The starting design is an antibody Fv directed at a bacterial ABM domain-containing protein.

Target sequence: MTTLFVRHDVSDYAAWRKVYDEFRPVQKANGVTAEAVYQATDNPNDVTVTHEFATIEAAQAFGKLEELKAAMRKGGVLGTPTVWFTNKA

Starting design: VH: EVQLVESGAEVKKPGSSVKVSCKASGYTFSLSPIHWVRQAPGQGLEWMGGILVLLDMEYYAQKFQGRVTITADESTSTAYMELSSLRSEDTAVYYCARESQEYMGHLDVWGQGTTVTVSS VL: QSALTQPASVSGSLGQSVTISCTGTSSDTLAGVRVSWYQQHPGKAPNLMIYESIRSSGVSNRFSGSKSGNTASLTISGLQAEDEADYYCSSYTIDEPLVFGGGTKLTVL

Predicted structure:
Amino acid sequence: MTTLFVRHDVSDYAAWRKVYDEFRPVQKANGVTAEAVYQATDNPNDVTVTHEFATIEAAQAFGKLEELKAAMRKGGVLGTPTVWFTNKA
Amino acid sequence: EVQLVESGAEVKKPGSSVKVSCKASGYTFSLSPIHWVRQAPGQGLEWMGGILVLLDMEYYAQKFQGRVTITADESTSTAYMELSSLRSEDTAVYYCARESQEYMGHLDVWGQGTTVTVSS
Amino acid sequence: QSALTQPASVSGSLGQSVTISCTGTSSDTLAGVRVSWYQQHPGKAPNLMIYESIRSSGVSNRFSGSKSGNTASLTISGLQAEDEADYYCSSYTIDEPLVFGGGTKLTVL
Repeated sequence: MTTLFVRHDVSDYAAWRKVYDEFRPVQKANGVTAEAVYQATDNPNDVTVTHEFATIEAAQAFGKLEELKAAMRKGGVLGTPTVWFTNKA
Repeated sequence: EVQLVESGAEVKKPGSSVKVSCKASGYTFSLSPIHWVRQAPGQGLEWMGGILVLLDMEYYAQKFQGRVTITADESTSTAYMELSSLRSEDTAVYYCARESQEYMGHLDVWGQGTTVTVSS
Repeated sequence: QSALTQPASVSGSLGQSVTISCTGTSSDTLAGVRVSWYQQHPGKAPNLMIYESIRSSGVSNRFSGSKSGNTASLTISGLQAEDEADYYCSSYTIDEPLVFGGGTKLTVL
């Protein structure tokens, strides 16, 4: 099991969350088996998202979707996000 | 040791294009964004664009939109910046820099810079 | 025109402290975003000194960073000759994923 982590600042959490929620059907259609959203304890606009996948290949394919790129731009993400993959230990 | 090594200096004519390479070593290339920053003689730093390598997602400064193309080749751990329709105002040192994975928005490793001279 | 404004130059004597400011051109440009500081000696690439208030590896504790409202500050205490350089702040805005201030030339007297 592979998890994609995405961390970024957002300009307005509520606005970003609305875009994120609208994106959920695309997540499910592209192999996301679970997702979660976390806010830093000292900064609610410092957001980390997790997307779980059955395989790293599914995670890599999801990471390259044009729909994902469009959603990130629409959501008011500040700067460039930090992204990485993990395997569940 | 983490390093970014850029291609050599270039002399170009107005109207042509230049493509600068930036070869990374000492870390997992795909995990850190690469940014391109230029500096004209006697001037400050100017962000041109960057690429989130893991997602193949490009960002461009509005000033350069339409003239700059940023790409990355994971198999060679190399990023590229191509600037087209060159003018004399594009004479500058062109840096590539790596964004820190731990500290978002911060460029912790820089290439040595590539001097591009545009003259007729 | 950059979204971040720095003084063009500052000066200080050996052993003194100086502060370099970085102010957003709009009153909330720096609200909720992170600021970094770079040092550049002539003919060299910039070098990351400070992320927020955290010093980059190998950076002397004479360098410190802070932010209050729409202004970020780099303070250099105990000035030494090698501190003479150009200093840039950087951040990001809703319109630009990365932006630099215009730069400040520090002269050590």

Numbering is sequential along each chain; residues marked heavy or light are the binder's, and all others are the target's. Heavy CDR-H2 lays hydrophobic side chains between the strand around Val83 and helical residues Gly63, Lys69 and Met72. Heavy CDR-H3 reaches Arg7, His8, Thr80 and Thr82, while the light chain meets Asp9, Asp46 and the loop at Leu78 and Gly79. All structures and binding effects are computed rather than measured.

## Candidate 1

What does heavy Leu54→Ala do to the starting design?

Result: Predicted binding is greatly improved, and this candidate becomes the template for further mutations. Leucine lay against Val83, Trp84 and Phe85, whereas alanine only grazes the target. Heavy Leu31 now reaches Val83 and Phe85, and heavy Leu55 reaches Pro81, suggesting that a smaller residue lets its neighbours settle.

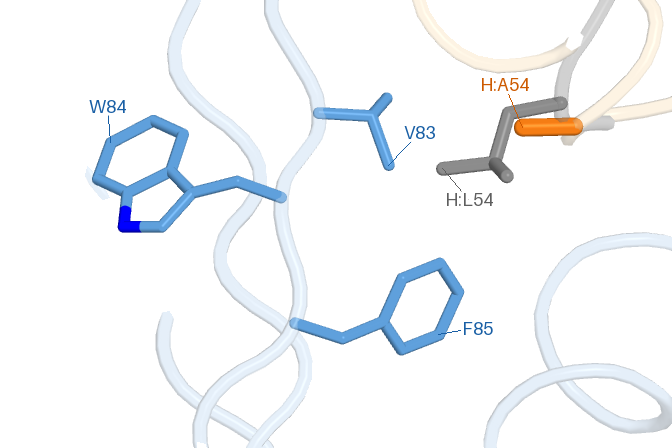
Heavy Leu54→Ala (old side chain gray, new orange) beside target Val83, Trp84 and Phe85 (blue). These views use one predicted model apiece and draw its polar contacts as dashes; a bond that most other predictions lack is treated as absent in the text.

## Candidate 2

How do heavy His106→Ala and light Ile94→Glu fare together?

Result: The pair improves predicted binding and joins the template. Light Glu94 rests against Ser11 and Leu78, where isoleucine merely brushed Leu78. Heavy position 106 has no stable contact either way, though its contribution cannot be excluded.

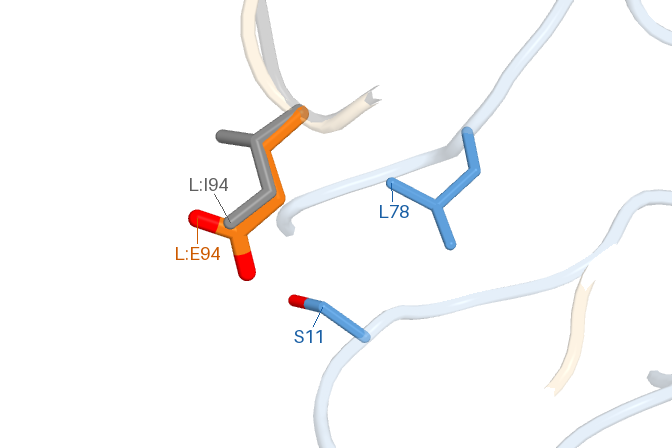
Light Ile94→Glu with Ser11 and Leu78.

## Candidate 3

What follows from heavy Met104→Leu with light Arg34→Leu?

Result: Predicted binding is reduced. Heavy Leu104 sits more firmly on Arg7 and His8, but the salt bridges from light Arg34 to Asp9 and Asp46 vanish, probably outweighing the added packing.

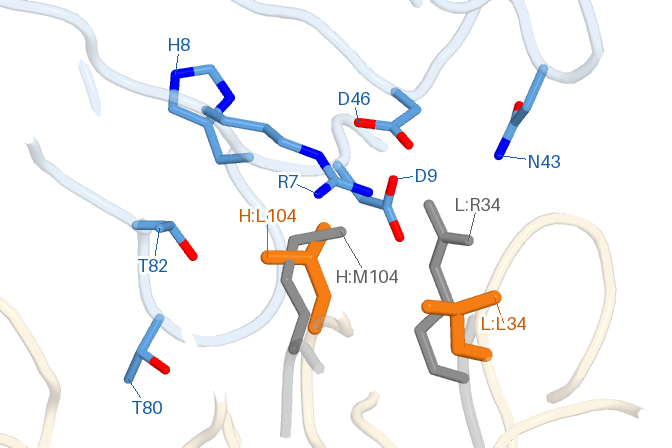
Heavy Met104→Leu and light Arg34→Leu with Arg7, His8, Asp9 and Asp46.

## Candidate 4

What happens with light Tyr92→Leu and light Pro97→Glu, both in CDR-L3?

Result: They greatly reduce predicted binding. Light Leu92 still meets Gly79 but lacks tyrosine's hydrogen bond to Asp9 and its contact with Leu78. Light Glu97 gives up proline's hold on Gly79, and a new salt bridge from light Glu96 to Arg73 does not compensate.

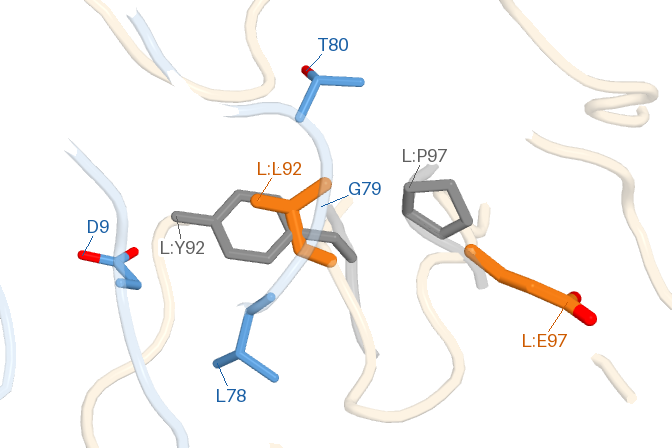
Light Tyr92→Leu and light Pro97→Glu with Asp9, Leu78 and Gly79.

## Candidate 5

How does the template respond to heavy Leu52→Trp plus light Pro97→Ala?

Result: Predicted binding is sharply reduced. The original residues touch Pro81 and Gly79, respectively, but this candidate cannot be placed reliably on the target. Tryptophan may be too bulky, though there are no new contacts to judge by.

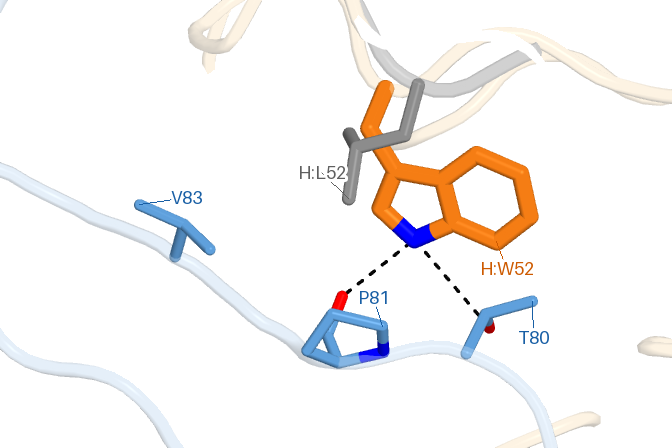
Heavy Leu52→Trp with Thr80, Pro81 and Val83.

## Candidate 6

What is the effect of heavy Leu55→Trp and heavy Glu99→Thr?

Result: Together they reduce predicted binding. Tryptophan keeps leucine's contacts and adds Val6 and Leu68, while the shorter threonine loses glutamate's hydrogen bond to Thr80. Either crowding or the missing bond could be responsible.

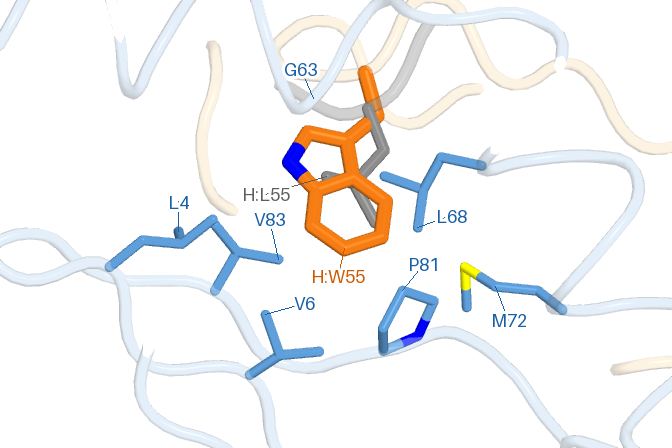
Heavy Leu55→Trp with Val6, Gly63, Leu68, Met72, Pro81 and Val83.

## Candidate 7

What comes of heavy Gln101→Leu with light Glu94→Leu?

Result: Predicted binding is reduced. Heavy Leu101 cannot make glutamine's hydrogen bond to the Val83 backbone, and light Leu94 keeps Leu78 but loses Ser11. Polar character seems useful at one or both positions.

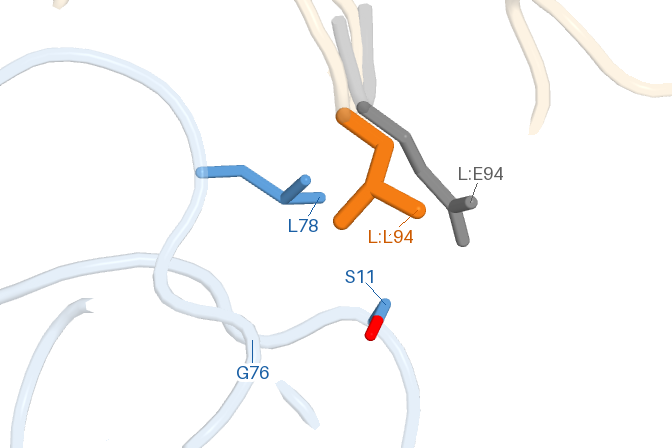
Light Glu94→Leu with Ser11, Gly76 and Leu78.

## Candidate 8

How does heavy Asp56→Tyr fare alone?

Result: This mutation reduces predicted binding. Tyrosine removes a negative charge near Glu66 while keeping the Lys64 contact and the backbone hydrogen bond to Lys69. However, heavy Leu55 loses Met72 and Pro81. The ring may disturb its neighbour, and an acid may better suit the two lysines.

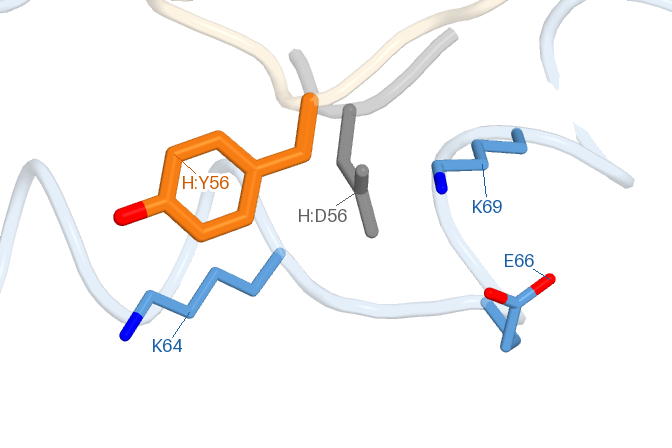
Heavy Asp56→Tyr with Lys64, Glu66 and Lys69.

## Candidate 9

What do heavy Leu52→Ile and heavy Met104→Arg do?

Result: Predicted binding is greatly reduced. Isoleucine adds Thr80 to the Pro81 contact. Arginine, replacing a loosely placed methionine, forms salt bridges with Asp9 and Asp46 but approaches the like-charged Arg7. That repulsion may matter, as may heavy Leu31 leaving Val83 and Phe85.

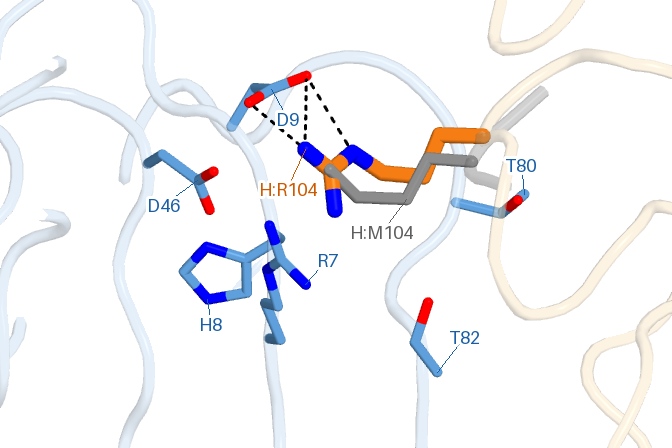
Heavy Met104→Arg with Arg7, Asp9 and Asp46.

## Candidate 10

What about heavy Leu31→His, in CDR-H1, with heavy Met104→Gly?

Result: A large reduction in predicted binding follows. Histidine keeps Phe85 but loses Val83, and glycine gives up faint contacts with Arg7, His8, Asp9 and Asp46. Poorer hydrophobic packing and a floppier CDR-H3 are both plausible causes.

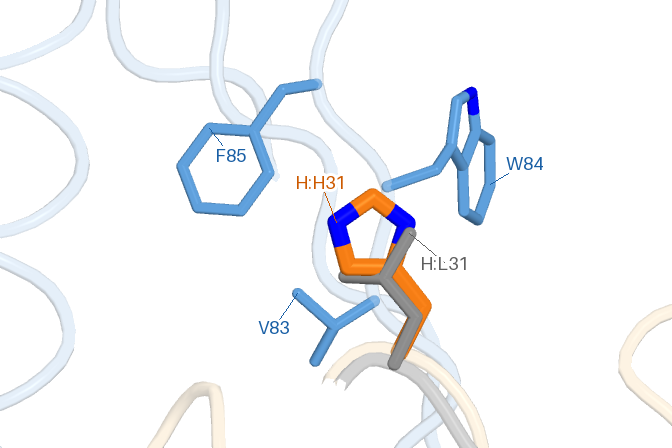
Heavy Leu31→His with Val83, Trp84 and Phe85.

## Candidate 11

How do heavy Tyr59→Phe and light Val33→Gln affect the design?

Result: Predicted binding is improved, and both mutations enter the template. Without the hydroxyl, the ring lies against Pro81 as well as Thr80, and heavy Leu52 regains Val83. Light Gln33 loses valine's glancing contacts with Asp9 and Leu78. Closer nonpolar packing may explain the gain, but neither mutation is tested alone.

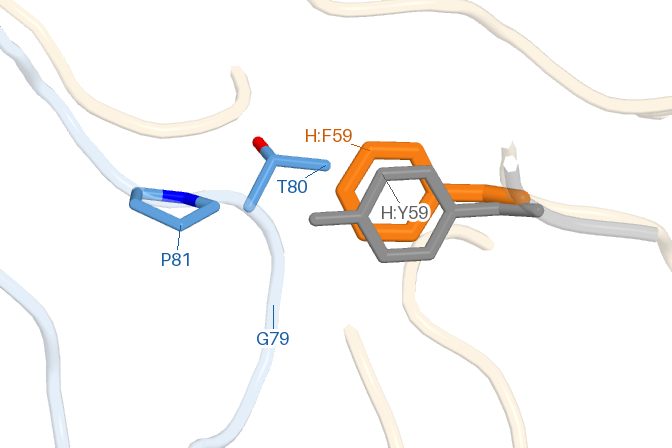
Heavy Tyr59→Phe with Gly79, Thr80 and Pro81.

## Candidate 12

What follows from heavy Gln101→His and light Glu94→Gly?

Result: Predicted binding is essentially unchanged, so the template stays. Histidine preserves the hydrogen bond to the Val83 backbone and adds contacts with Thr82 and Trp84. Light Glu94 only skims Leu78 in this template, as does glycine, so there may be little to lose.

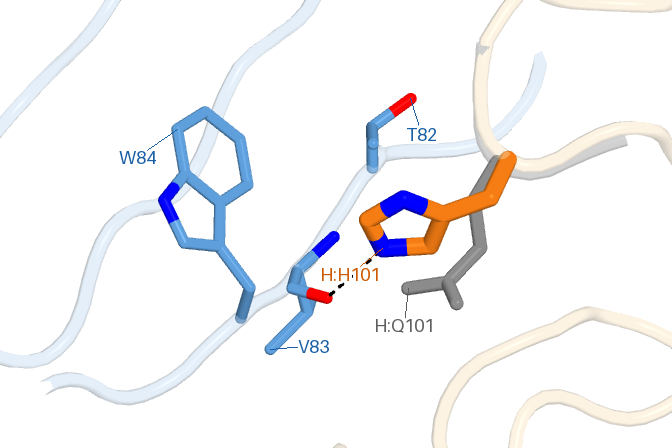
Heavy Gln101→His with Thr82, Val83 and Trp84.

## Candidate 13

What happens with heavy Asp56→Gly and light Pro97→Gly?

Result: The two glycines greatly reduce predicted binding. Heavy Gly56 retains the backbone hydrogen bond but loses the Lys64 contact and the salt bridge that aspartate makes with Lys69 in this template. Light Gly97 leaves Gly79, and heavy Glu99 no longer bonds to Thr80. Added flexibility may compound these losses.

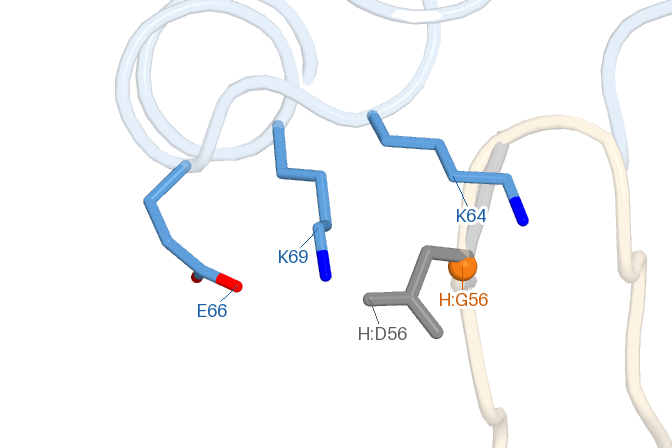
Heavy Asp56→Gly with Lys64, Glu66 and Lys69.

## Candidate 14

What does heavy Ala54→Leu do in the current template?

Result: Predicted binding is reduced. Leucine presses on Val83 and Phe85, which alanine left to heavy Leu31, and heavy Leu31 loses both. As in candidate 1, the two leucines appear to compete for one surface.

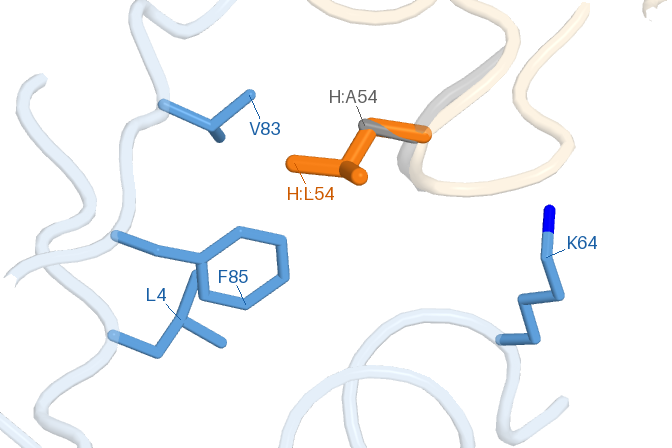
Heavy Ala54→Leu with Lys64, Val83 and Phe85.

## Candidate 15

How does heavy Leu55→Glu fare?

Result: On its own, it strongly reduces predicted binding. Glutamate still touches Gly63 and Val83 but loses Pro81, as does heavy Phe59. Burying a charge in this nonpolar patch is probably costly.

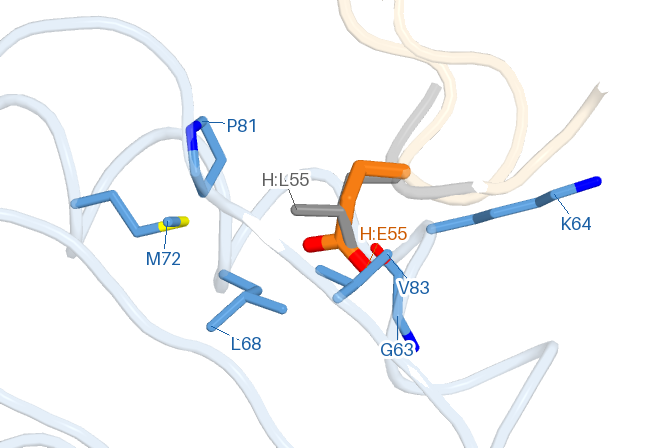
Heavy Leu55→Glu with Gly63, Pro81 and Val83.

## Candidate 16

What does light Pro97→Ala do by itself?

Result: It leaves predicted binding about unchanged, and the template keeps proline. Alanine rests on Gly79 just as proline does. This points to heavy Trp52 as the likely problem in candidate 5, although the template differs.

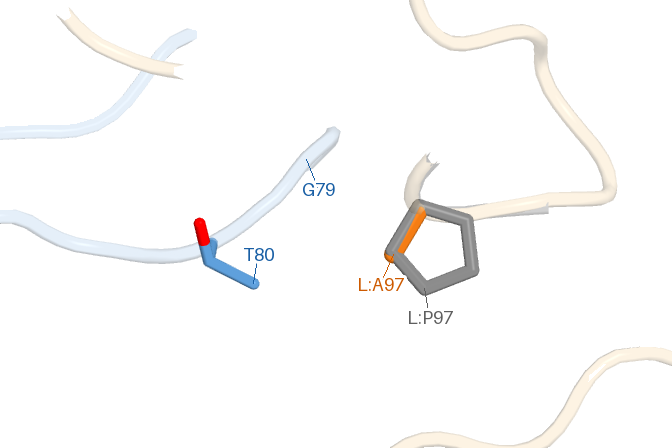
Light Pro97→Ala with Gly79 and Thr80.

## Candidate 17

What comes of heavy Glu99→Tyr with light Arg34→Glu?

Result: Predicted binding is reduced. Tyrosine trades the hydrogen bond to Thr80 for packing. Light Glu34 puts a negative charge beside Asp9 and Asp46, presumably repelling the residues that arginine paired with.

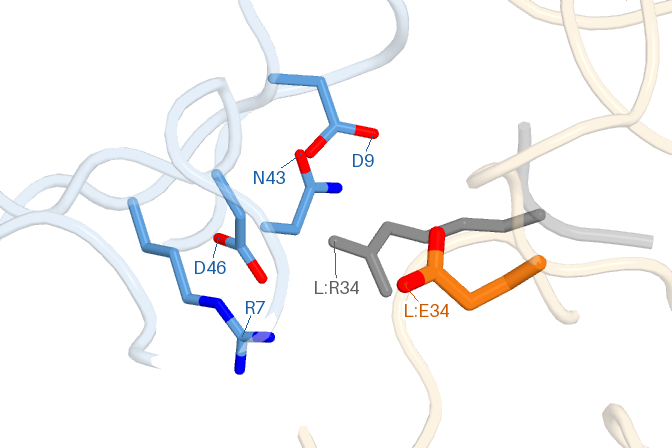
Light Arg34→Glu with Arg7, Asp9, Asn43 and Asp46.

## Candidate 18

How do heavy Leu55→Trp and light Tyr92→Glu fare together?

Result: They reduce predicted binding by a wide margin. Tryptophan extends to Leu4, Val6, Leu68 and Met72, but heavy Asp56 loses its salt bridge to Lys69. Light Glu92 replaces a hydrogen bond to Asp9 with a like charge, which probably adds to the cost.

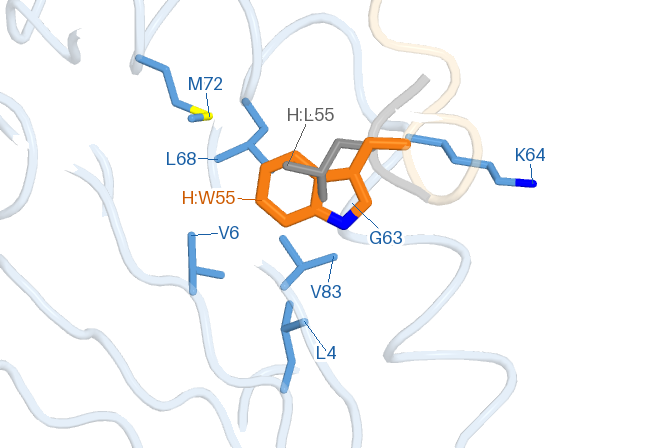
Heavy Leu55→Trp with Leu4, Val6, Leu68 and Met72.

## The final design

Candidate 11 is the best overall, with predicted binding greatly improved over the start. It carries heavy Leu54→Ala, heavy Tyr59→Phe, heavy His106→Ala, light Val33→Gln and light Ile94→Glu.

Final sequence: VH: EVQLVESGAEVKKPGSSVKVSCKASGYTFSLSPIHWVRQAPGQGLEWMGGILVALDMEFYAQKFQGRVTITADESTSTAYMELSSLRSEDTAVYYCARESQEYMGALDVWGQGTTVTVSS VL: QSALTQPASVSGSLGQSVTISCTGTSSDTLAGQRVSWYQQHPGKAPNLMIYESIRSSGVSNRFSGSKSGNTASLTISGLQAEDEADYYCSSYTEDEPLVFGGGTKLTVL

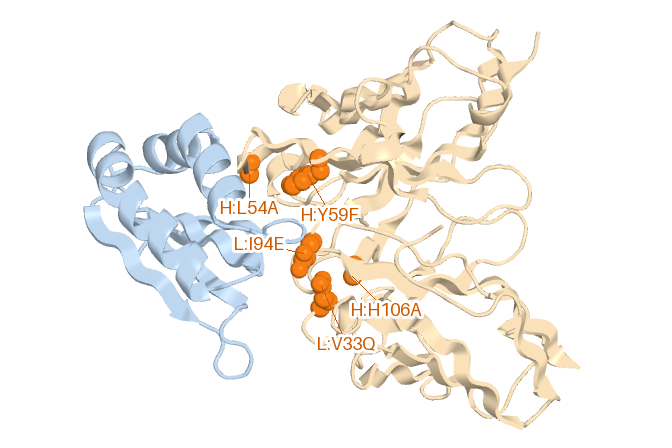
The final complex, with the target pale blue, the binder pale orange and side chains that differ from the start as orange spheres.

## What the target wants

The predictions favor a hydrophobic cover for Thr80, Pro81, Val83 and Phe85, supplied by heavy Leu31, heavy Leu52, heavy Leu55, heavy Met57 and heavy Phe59, with a small heavy Ala54 leaving room.

Around that core, they favor matched polar partners: heavy Asp56 for Lys69, light Arg34 for Asp9 and Asp46, and hydrogen bonds from light Tyr92 to Asp9, heavy Glu99 to Thr80, and glutamine or histidine at heavy 101 to the Val83 backbone. Proline or alanine at light 97 suits Gly79. Much of this rests on paired mutations.

The clearest things to avoid are leucine at heavy 54, an acid at heavy 55 and tyrosine at heavy 56. Paired mutations also argue against tryptophan at heavy 52 or 55, arginine at heavy 104, acids facing Asp9, and glycine at heavy 56, heavy 104 or light 97.